Biochemist: How does the starting nanobody sit on its target, a DUF721 domain-containing protein from Schleiferiaceae? Numbering is sequential along each chain.

Target: MKRKNELSLGEVLQLLKKKYGWGDKMMEVAAKNAWYRILGPVAQNHTINISYERQTLTIHLNSSVLREELWMYKEKLIKAINEEIGQEEIVVKNIVLL

Starting nanobody: QVQLQESGGGLVQAGGSLRLSCAASGSGISKYNFGWYRQAPGKEREFVAGILPRGSTFYADSVKGRFTISRDNDTVYLQMNSLKPEDTAVYYCAADLDLLVLGRREAEYWGQGTQVTVSS

Predicted complex (target, then binder):
Amino acid sequence: MKRKNELSLGEVLQLLKKKYGWGDKMMEVAAKNAWYRILGPVAQNHTINISYERQTLTIHLNSSVLREELWMYKEKLIKAINEEIGQEEIVVKNIVLL
Amino acid sequence: QVQLQESGGGLVQAGGSLRLSCAASGSGISKYNFGWYRQAPGKEREFVAGILPRGSTFYADSVKGRFTISRDNDTVYLQMNSLKPEDTAVYYCAADLDLLVLGRREAEYWGQGTQVTVSS
């Protein structure tokens, strides 16, 4: 089946924005949102800073006791985050708790 | 199996204080996560405060700074200060082994509830 040859300039620009800017931002937003949704008040009360880069979610916590508790849950936490995001491919491969 | 019994509810004037207690019984109580939830008439049950086995605490925004959760062996407490009429509800103690459930889902074990009424 032959393709139609034309997309408007606006359509091309929107696709490129999605792929290079909005796509990466959307993955970051999805990972951060999942952290807050699955941990709820625990995350809201104890998260100082959260960042996402190269499939790694880095969370700065205000409690060393909570950090130890969550570290023991690390694999379950990663699984729960990816399930919450709902994408077929893994969005978060690792969690760093500081 | 875990059983939970709340006490300490009652009638109090706005600005006053109450301390709720939750007596927990069963095997392995020290490993459980505990939470307080509340339900006002005609409203959905909402999370109030939680405490993890190693002492980490967390609170709903609406009570942060006014309420304090603590635990002592088999008893969980909720100290409620600066009470407002909006705090009027039945307060429930809840327990679960999985900390991810207290952040997202209803807990496995629940008490029968204790009424807190705050008058103006």

Structural biologist: The structures, and every verdict on whether binding rises, falls or holds, are computed rather than measured. The nanobody meets a mostly helical surface. In CDR2, R54 forms a salt bridge with target E68, and F58 rests on target P41, V42 and N45. In CDR3, D98 pairs with target K76, while L99 and L100 cover target L39, L70 and Y73.

Biochemist: Binder S56 lies against target L66 and hydrogen-bonds to its backbone. Does S56T improve binding?

Structural biologist: Yes, an improvement is predicted, making this our best design so far, the incumbent. Threonine keeps both contacts, touches target H46 and hydrogen-bonds to target E69. Its extra methyl may improve the fit without sacrificing the hydroxyl.

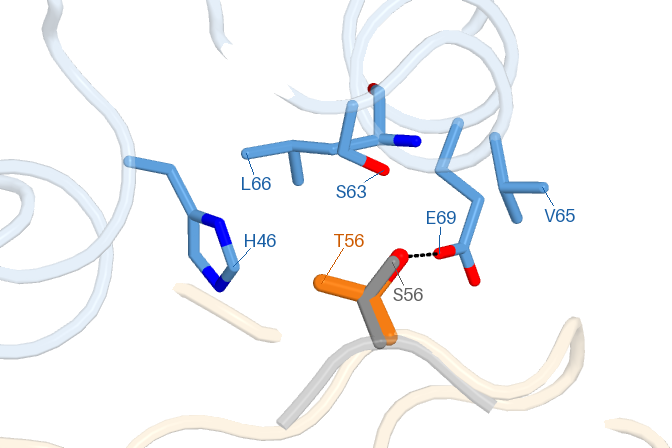
S56T near target H46, L66 and E69, with the old side chain gray, the new one orange and target residues blue. Throughout, dashed lines are the polar contacts of just the one model drawn; some don't hold up in repeat predictions, and the text doesn't count them.

Biochemist: In CDR3, G103 grazes target P41, and R104 brushes target I38. Would G103Q+R104G bind any differently from the incumbent?

Structural biologist: No, essentially no differently in the prediction, so the incumbent stays. Q103 only skims target I38 and L39, and G104 makes no lasting contact. Binder R54, D98 and L100 shed some contacts, apparently at little net cost.

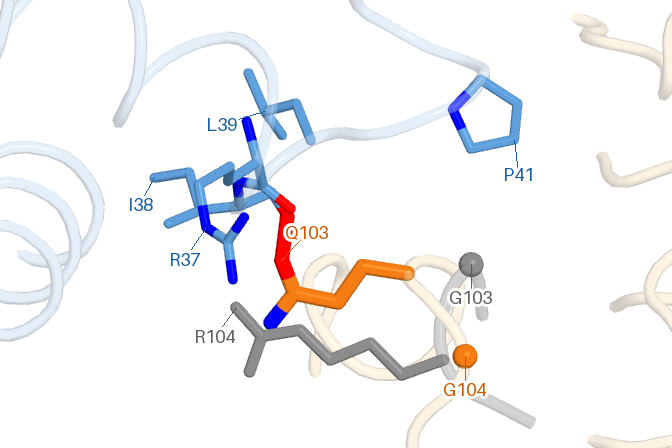
G103Q+R104G near target I38, L39 and P41.

Biochemist: In the incumbent, D98 leans on target Y73 and hydrogen-bonds to it. Is the D98P variant a stronger or weaker binder?

Structural biologist: Much weaker, by prediction. It has no reliable placement on the target. Proline removes the carboxylate and restricts the backbone, either of which could unsettle CDR3.

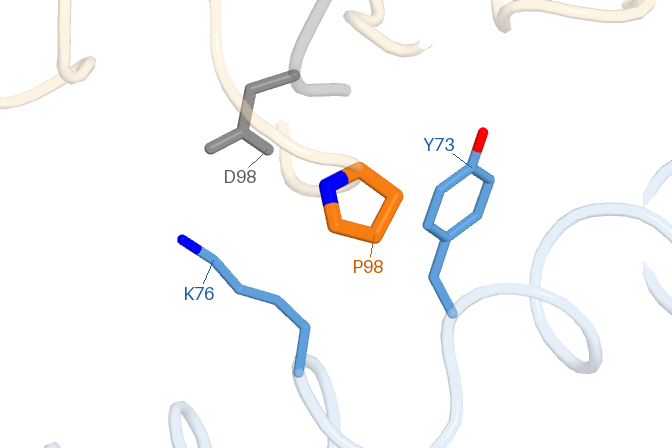
D98P beside target Y73 and K76.

Biochemist: Binder L99 nestles against target L70 and Y73, with a backbone hydrogen bond to the latter. Does binding survive L99H intact?

Structural biologist: No, predicted binding weakens sharply. Histidine hardly reaches target Y73, and binder T56 and D98 lose their hydrogen bonds to target L66 and Y73, respectively. A polar ring probably suits this greasy patch poorly.

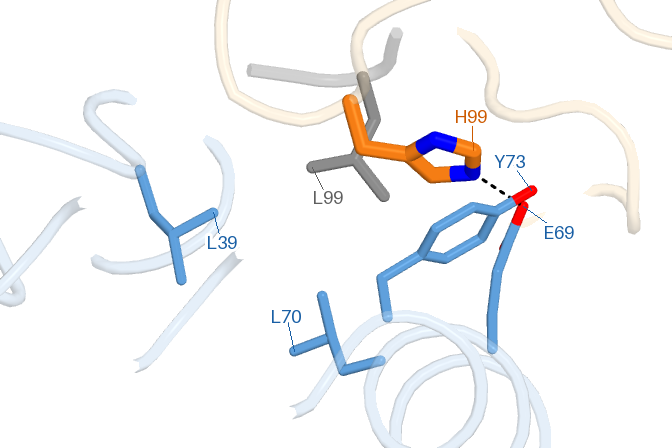
L99H near target L39, L70 and Y73.

Biochemist: Binder T56 touches target H46 and L66, hydrogen-bonding to the L66 backbone and E69. Does T56Y represent an improvement?

Structural biologist: No, a large predicted regression. No dependable bound arrangement emerges. Tyrosine retains a hydroxyl, but carries it on a ring that is probably too bulky here.

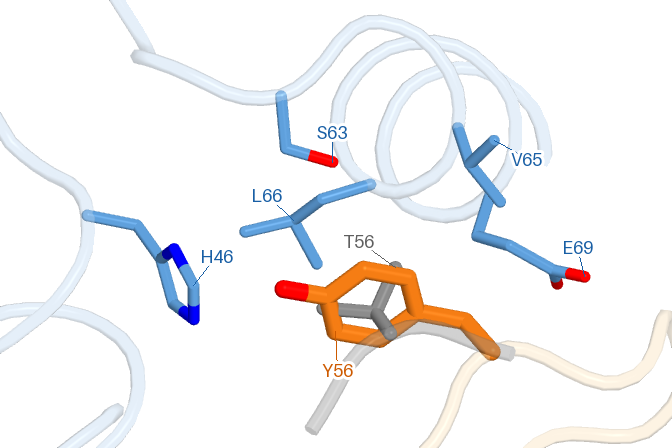
T56Y beside target H46, L66 and E69.

Biochemist: Binder R54 lies along target E68 and E69, salt-bridging the former, and binder F58 covers target P41, V42 and N45. Would R54F+F58L change binding?

Structural biologist: Yes, it is expected to bind far more weakly. Its position on the target is uncertain. Losing the charge at 54 or the flat ring at 58 could matter, but this variant cannot separate them.

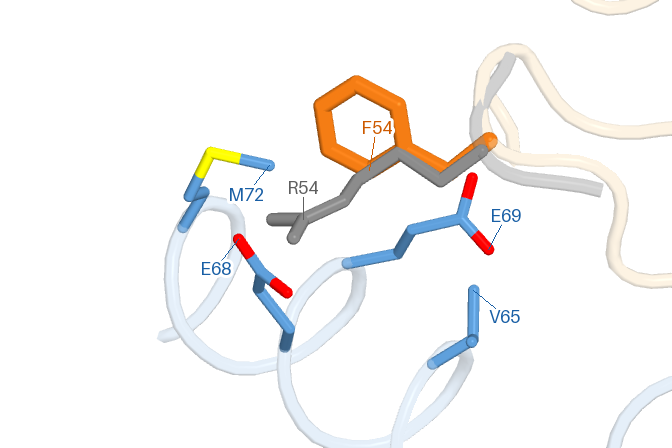
R54F near target E68 and E69.

Biochemist: R54N+D98V replaces the binder's partners for target E68 and Y73. Is it stronger or weaker than the incumbent?

Structural biologist: Far weaker, as computed. There is no trustworthy complex to inspect. Both loops lose a charged interface residue, a plausible cause, though neither replacement can be blamed individually here.

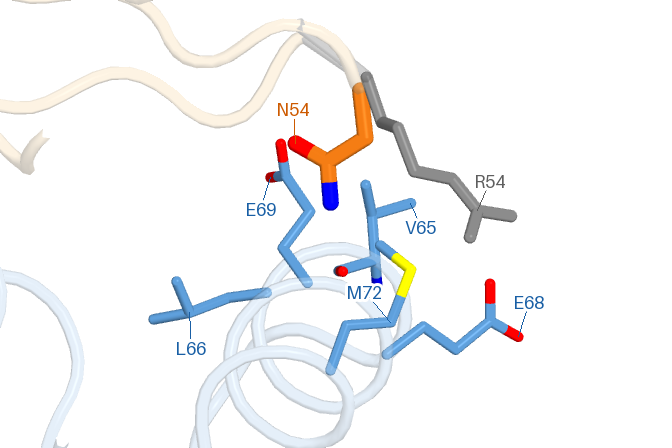
R54N near target E68 and E69, with the variant laid onto the earlier design's pose.

Biochemist: R54S+L99S alters that same arginine and the leucine against target L70 and Y73. Does binding come through intact?

Structural biologist: No, modelled binding falls steeply. The variant cannot be placed with confidence. Serine is probably too short and neutral to replace the salt bridge, and too polar to replace the leucine.

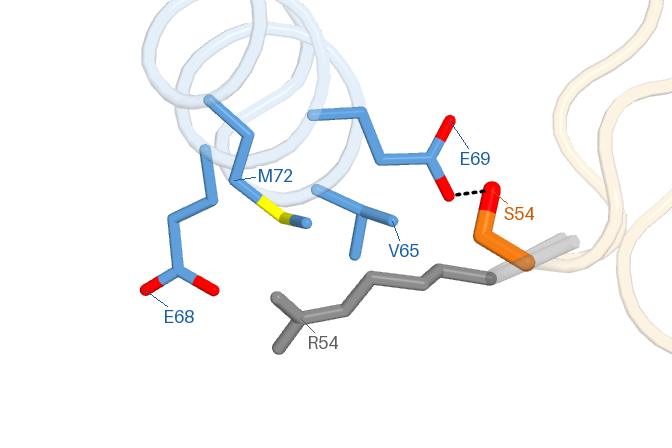
R54S beside target V65, E68 and E69.

Biochemist: Binder L99 sits on target L70 and Y73, whereas R105, also in CDR3, has no stable contact. Does L99I+R105N improve binding?

Structural biologist: Yes, the prediction improves, and this becomes the incumbent. I99 rests on target Y73, while N105 still lacks a steady partner. Binder D98 loses its hydrogen bond to Y73, and binder L100 its contact with that ring. Isoleucine preserves the hydrophobic character, but the contacts do not explain the gain, and either replacement could be responsible.

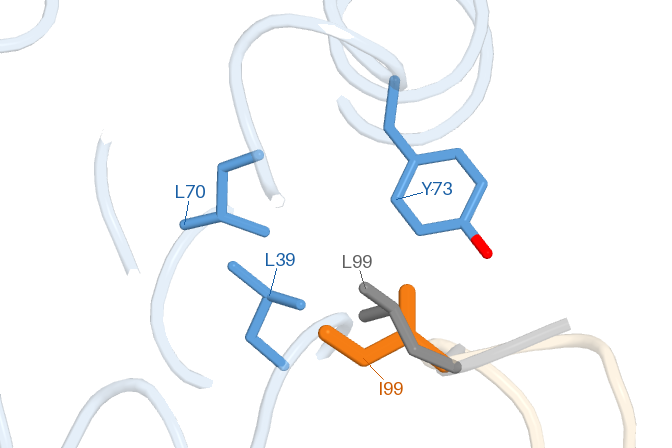
L99I near target L39, L70 and Y73.

Biochemist: Y59 in CDR2 hydrogen-bonds through its backbone to target N45. Would Y59K bind any differently?

Structural biologist: No, predicted binding is about the same, so tyrosine stays. Lysine keeps that bond, and binder I99 gains contact with target L39. A backbone interaction presumably depends little on the side chain.

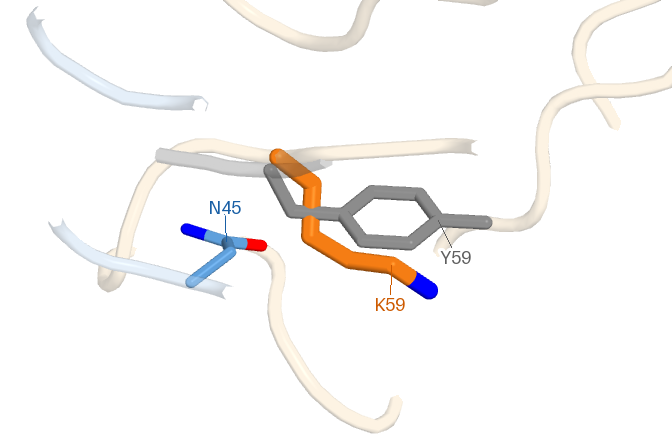
Y59K beside target N45.

Biochemist: Binder R54 still pairs with target E68 and touches E69. Is R54N alone stronger or weaker than the incumbent?

Structural biologist: Much weaker, the prediction says. No convincing pose emerges. Asparagine is shorter and uncharged, which suggests that arginine's reach and charge matter beside these glutamates.

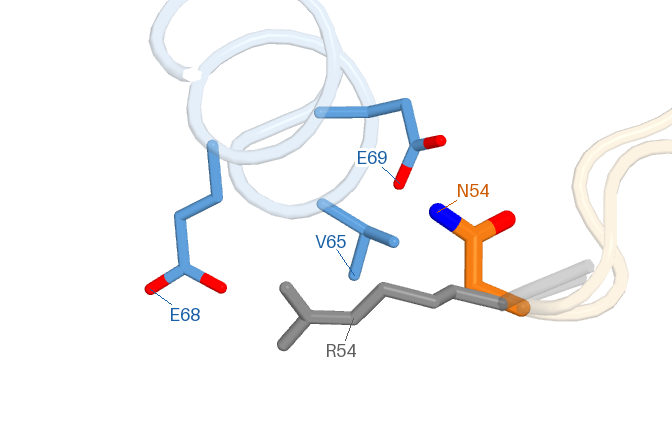
R54N near target V65, E68 and E69.

Biochemist: Binder L100 contacts target I38, L39 and K76. Does binding survive L100M intact?

Structural biologist: Yes, intact as modelled, though without a gain, so leucine stays. Methionine keeps target I38 and K76 and trades L39 for A80, while binder R54 picks up target V65. One hydrophobic chain seems able to stand in for the other.

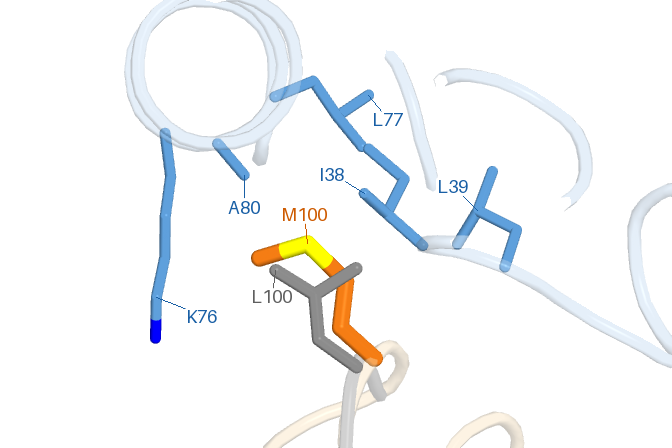
L100M among target I38, L39, K76 and A80.

Biochemist: Does R54I, replacing the arginine against target E68 and E69, represent an improvement?

Structural biologist: No, a regression is predicted. Isoleucine lies against target V65, E68 and E69, and the backbones of binder I54 and G55 hydrogen-bond to E69. Those contacts apparently fail to make up for the salt bridge.

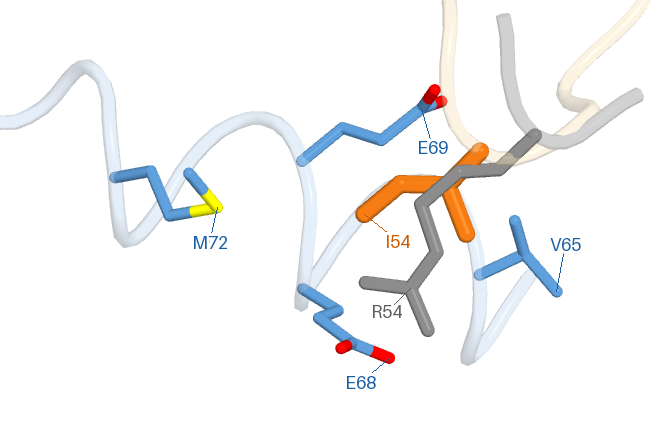
R54I beside target V65, E68 and E69.

Biochemist: Binder G103 makes only glancing contact with target P41. Would G103L change binding?

Structural biologist: Yes, it is predicted to bind far more strongly and becomes the incumbent. Leucine settles onto target L39 and V42. Binder I99 gains a backbone hydrogen bond to target Y73, and binder L100 exchanges target K76 for L77. Leucine probably buries a hydrophobic patch that glycine cannot cover and the earlier, polar glutamine only skimmed.

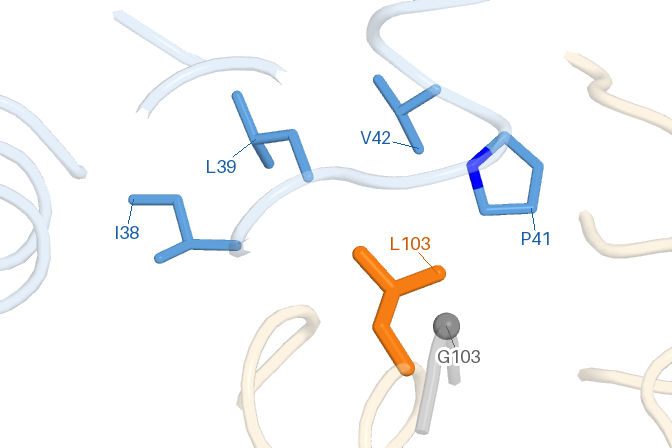
G103L near target L39, P41 and V42.

Biochemist: Binder T56 now touches target H46 and L66 and hydrogen-bonds to E69. Is the reversion T56S stronger or weaker?

Structural biologist: Neither; it is computed to be about on par, and threonine stays. Serine loses target H46 but still touches L66, and hydrogen-bonds to the L66 backbone and E69. The small hydroxyl-bearing chain may be what counts, with the methyl's benefit depending on the surrounding design.

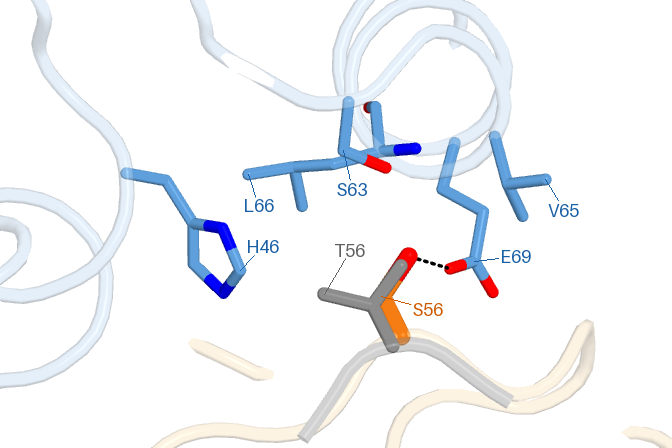
T56S beside target H46, L66 and E69.

Biochemist: Binder F58 lies across target P41, V42 and N45. Does binding hold up under F58Y?

Structural biologist: Yes, predicted binding is preserved, and the incumbent stands. Tyrosine covers the same residues, suggesting that the shared ring does the work and the hydroxyl adds little.

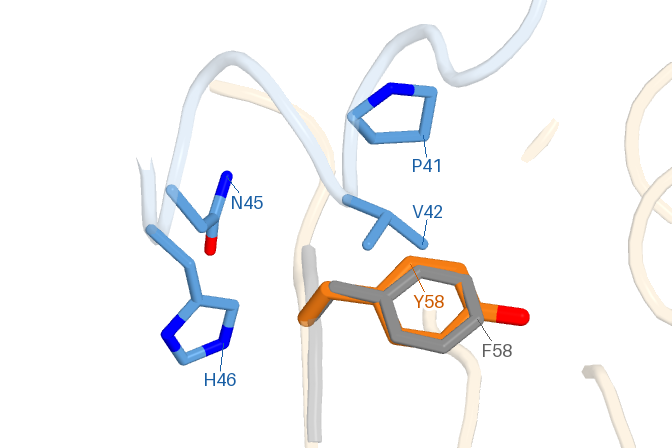
F58Y near target P41, V42 and N45.

Biochemist: Binder R54 salt-bridges target E68 and meets E69 through both packing and a backbone hydrogen bond. With L103 present, does R54N improve binding?

Structural biologist: No, it is a predicted regression. Asparagine touches target V65 and hydrogen-bonds to its backbone, but the salt bridge disappears, as does binder T56's bond to target E69. The penalty is milder than before, perhaps because L103 helps hold the complex together.

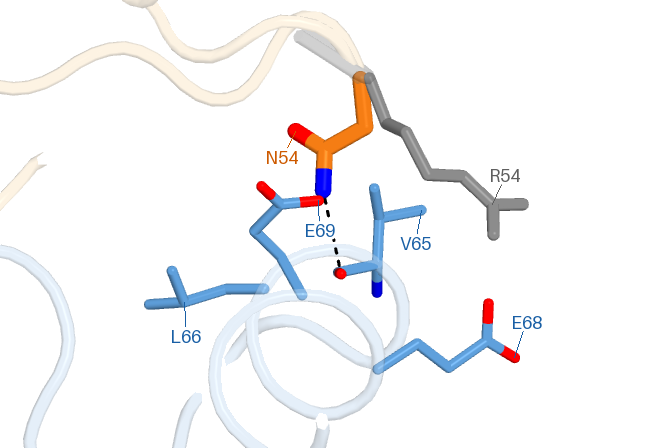
R54N among target V65, L66, E68 and E69.

Biochemist: Which design comes out best overall?

Structural biologist: The one carrying S56T+L99I+G103L+R105N, with a confidently modelled interface and far stronger predicted binding than the start.

Final nanobody: QVQLQESGGGLVQAGGSLRLSCAASGSGISKYNFGWYRQAPGKEREFVAGILPRGTTFYADSVKGRFTISRDNDTVYLQMNSLKPEDTAVYYCAADLDILVLLRNEAEYWGQGTQVTVSS

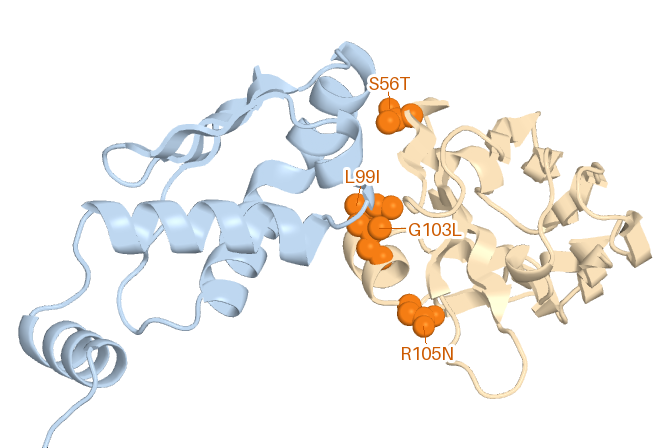
The whole final complex, with the target pale blue, the binder pale orange and side chains that differ from the start as orange spheres.

Biochemist: What does this target want from a binder?

Structural biologist: The predictions favor hydrophobic coverage from CDR3, supported by charge pairs. That means leucine at 103 over target L39 and V42, isoleucine or leucine at 99 against target Y73, and leucine or methionine at 100. The best design also keeps D98 paired with target K76.

In CDR2, they favor arginine at 54 for target E68, threonine or serine at 56 beside target L66 and E69, and an aromatic ring at 58 over target P41, V42 and N45. Position 59 works through its backbone and accepts lysine.

They argue against removing the arginine at 54, placing a bulky ring at 56, introducing proline at 98, or putting a polar side chain at 99.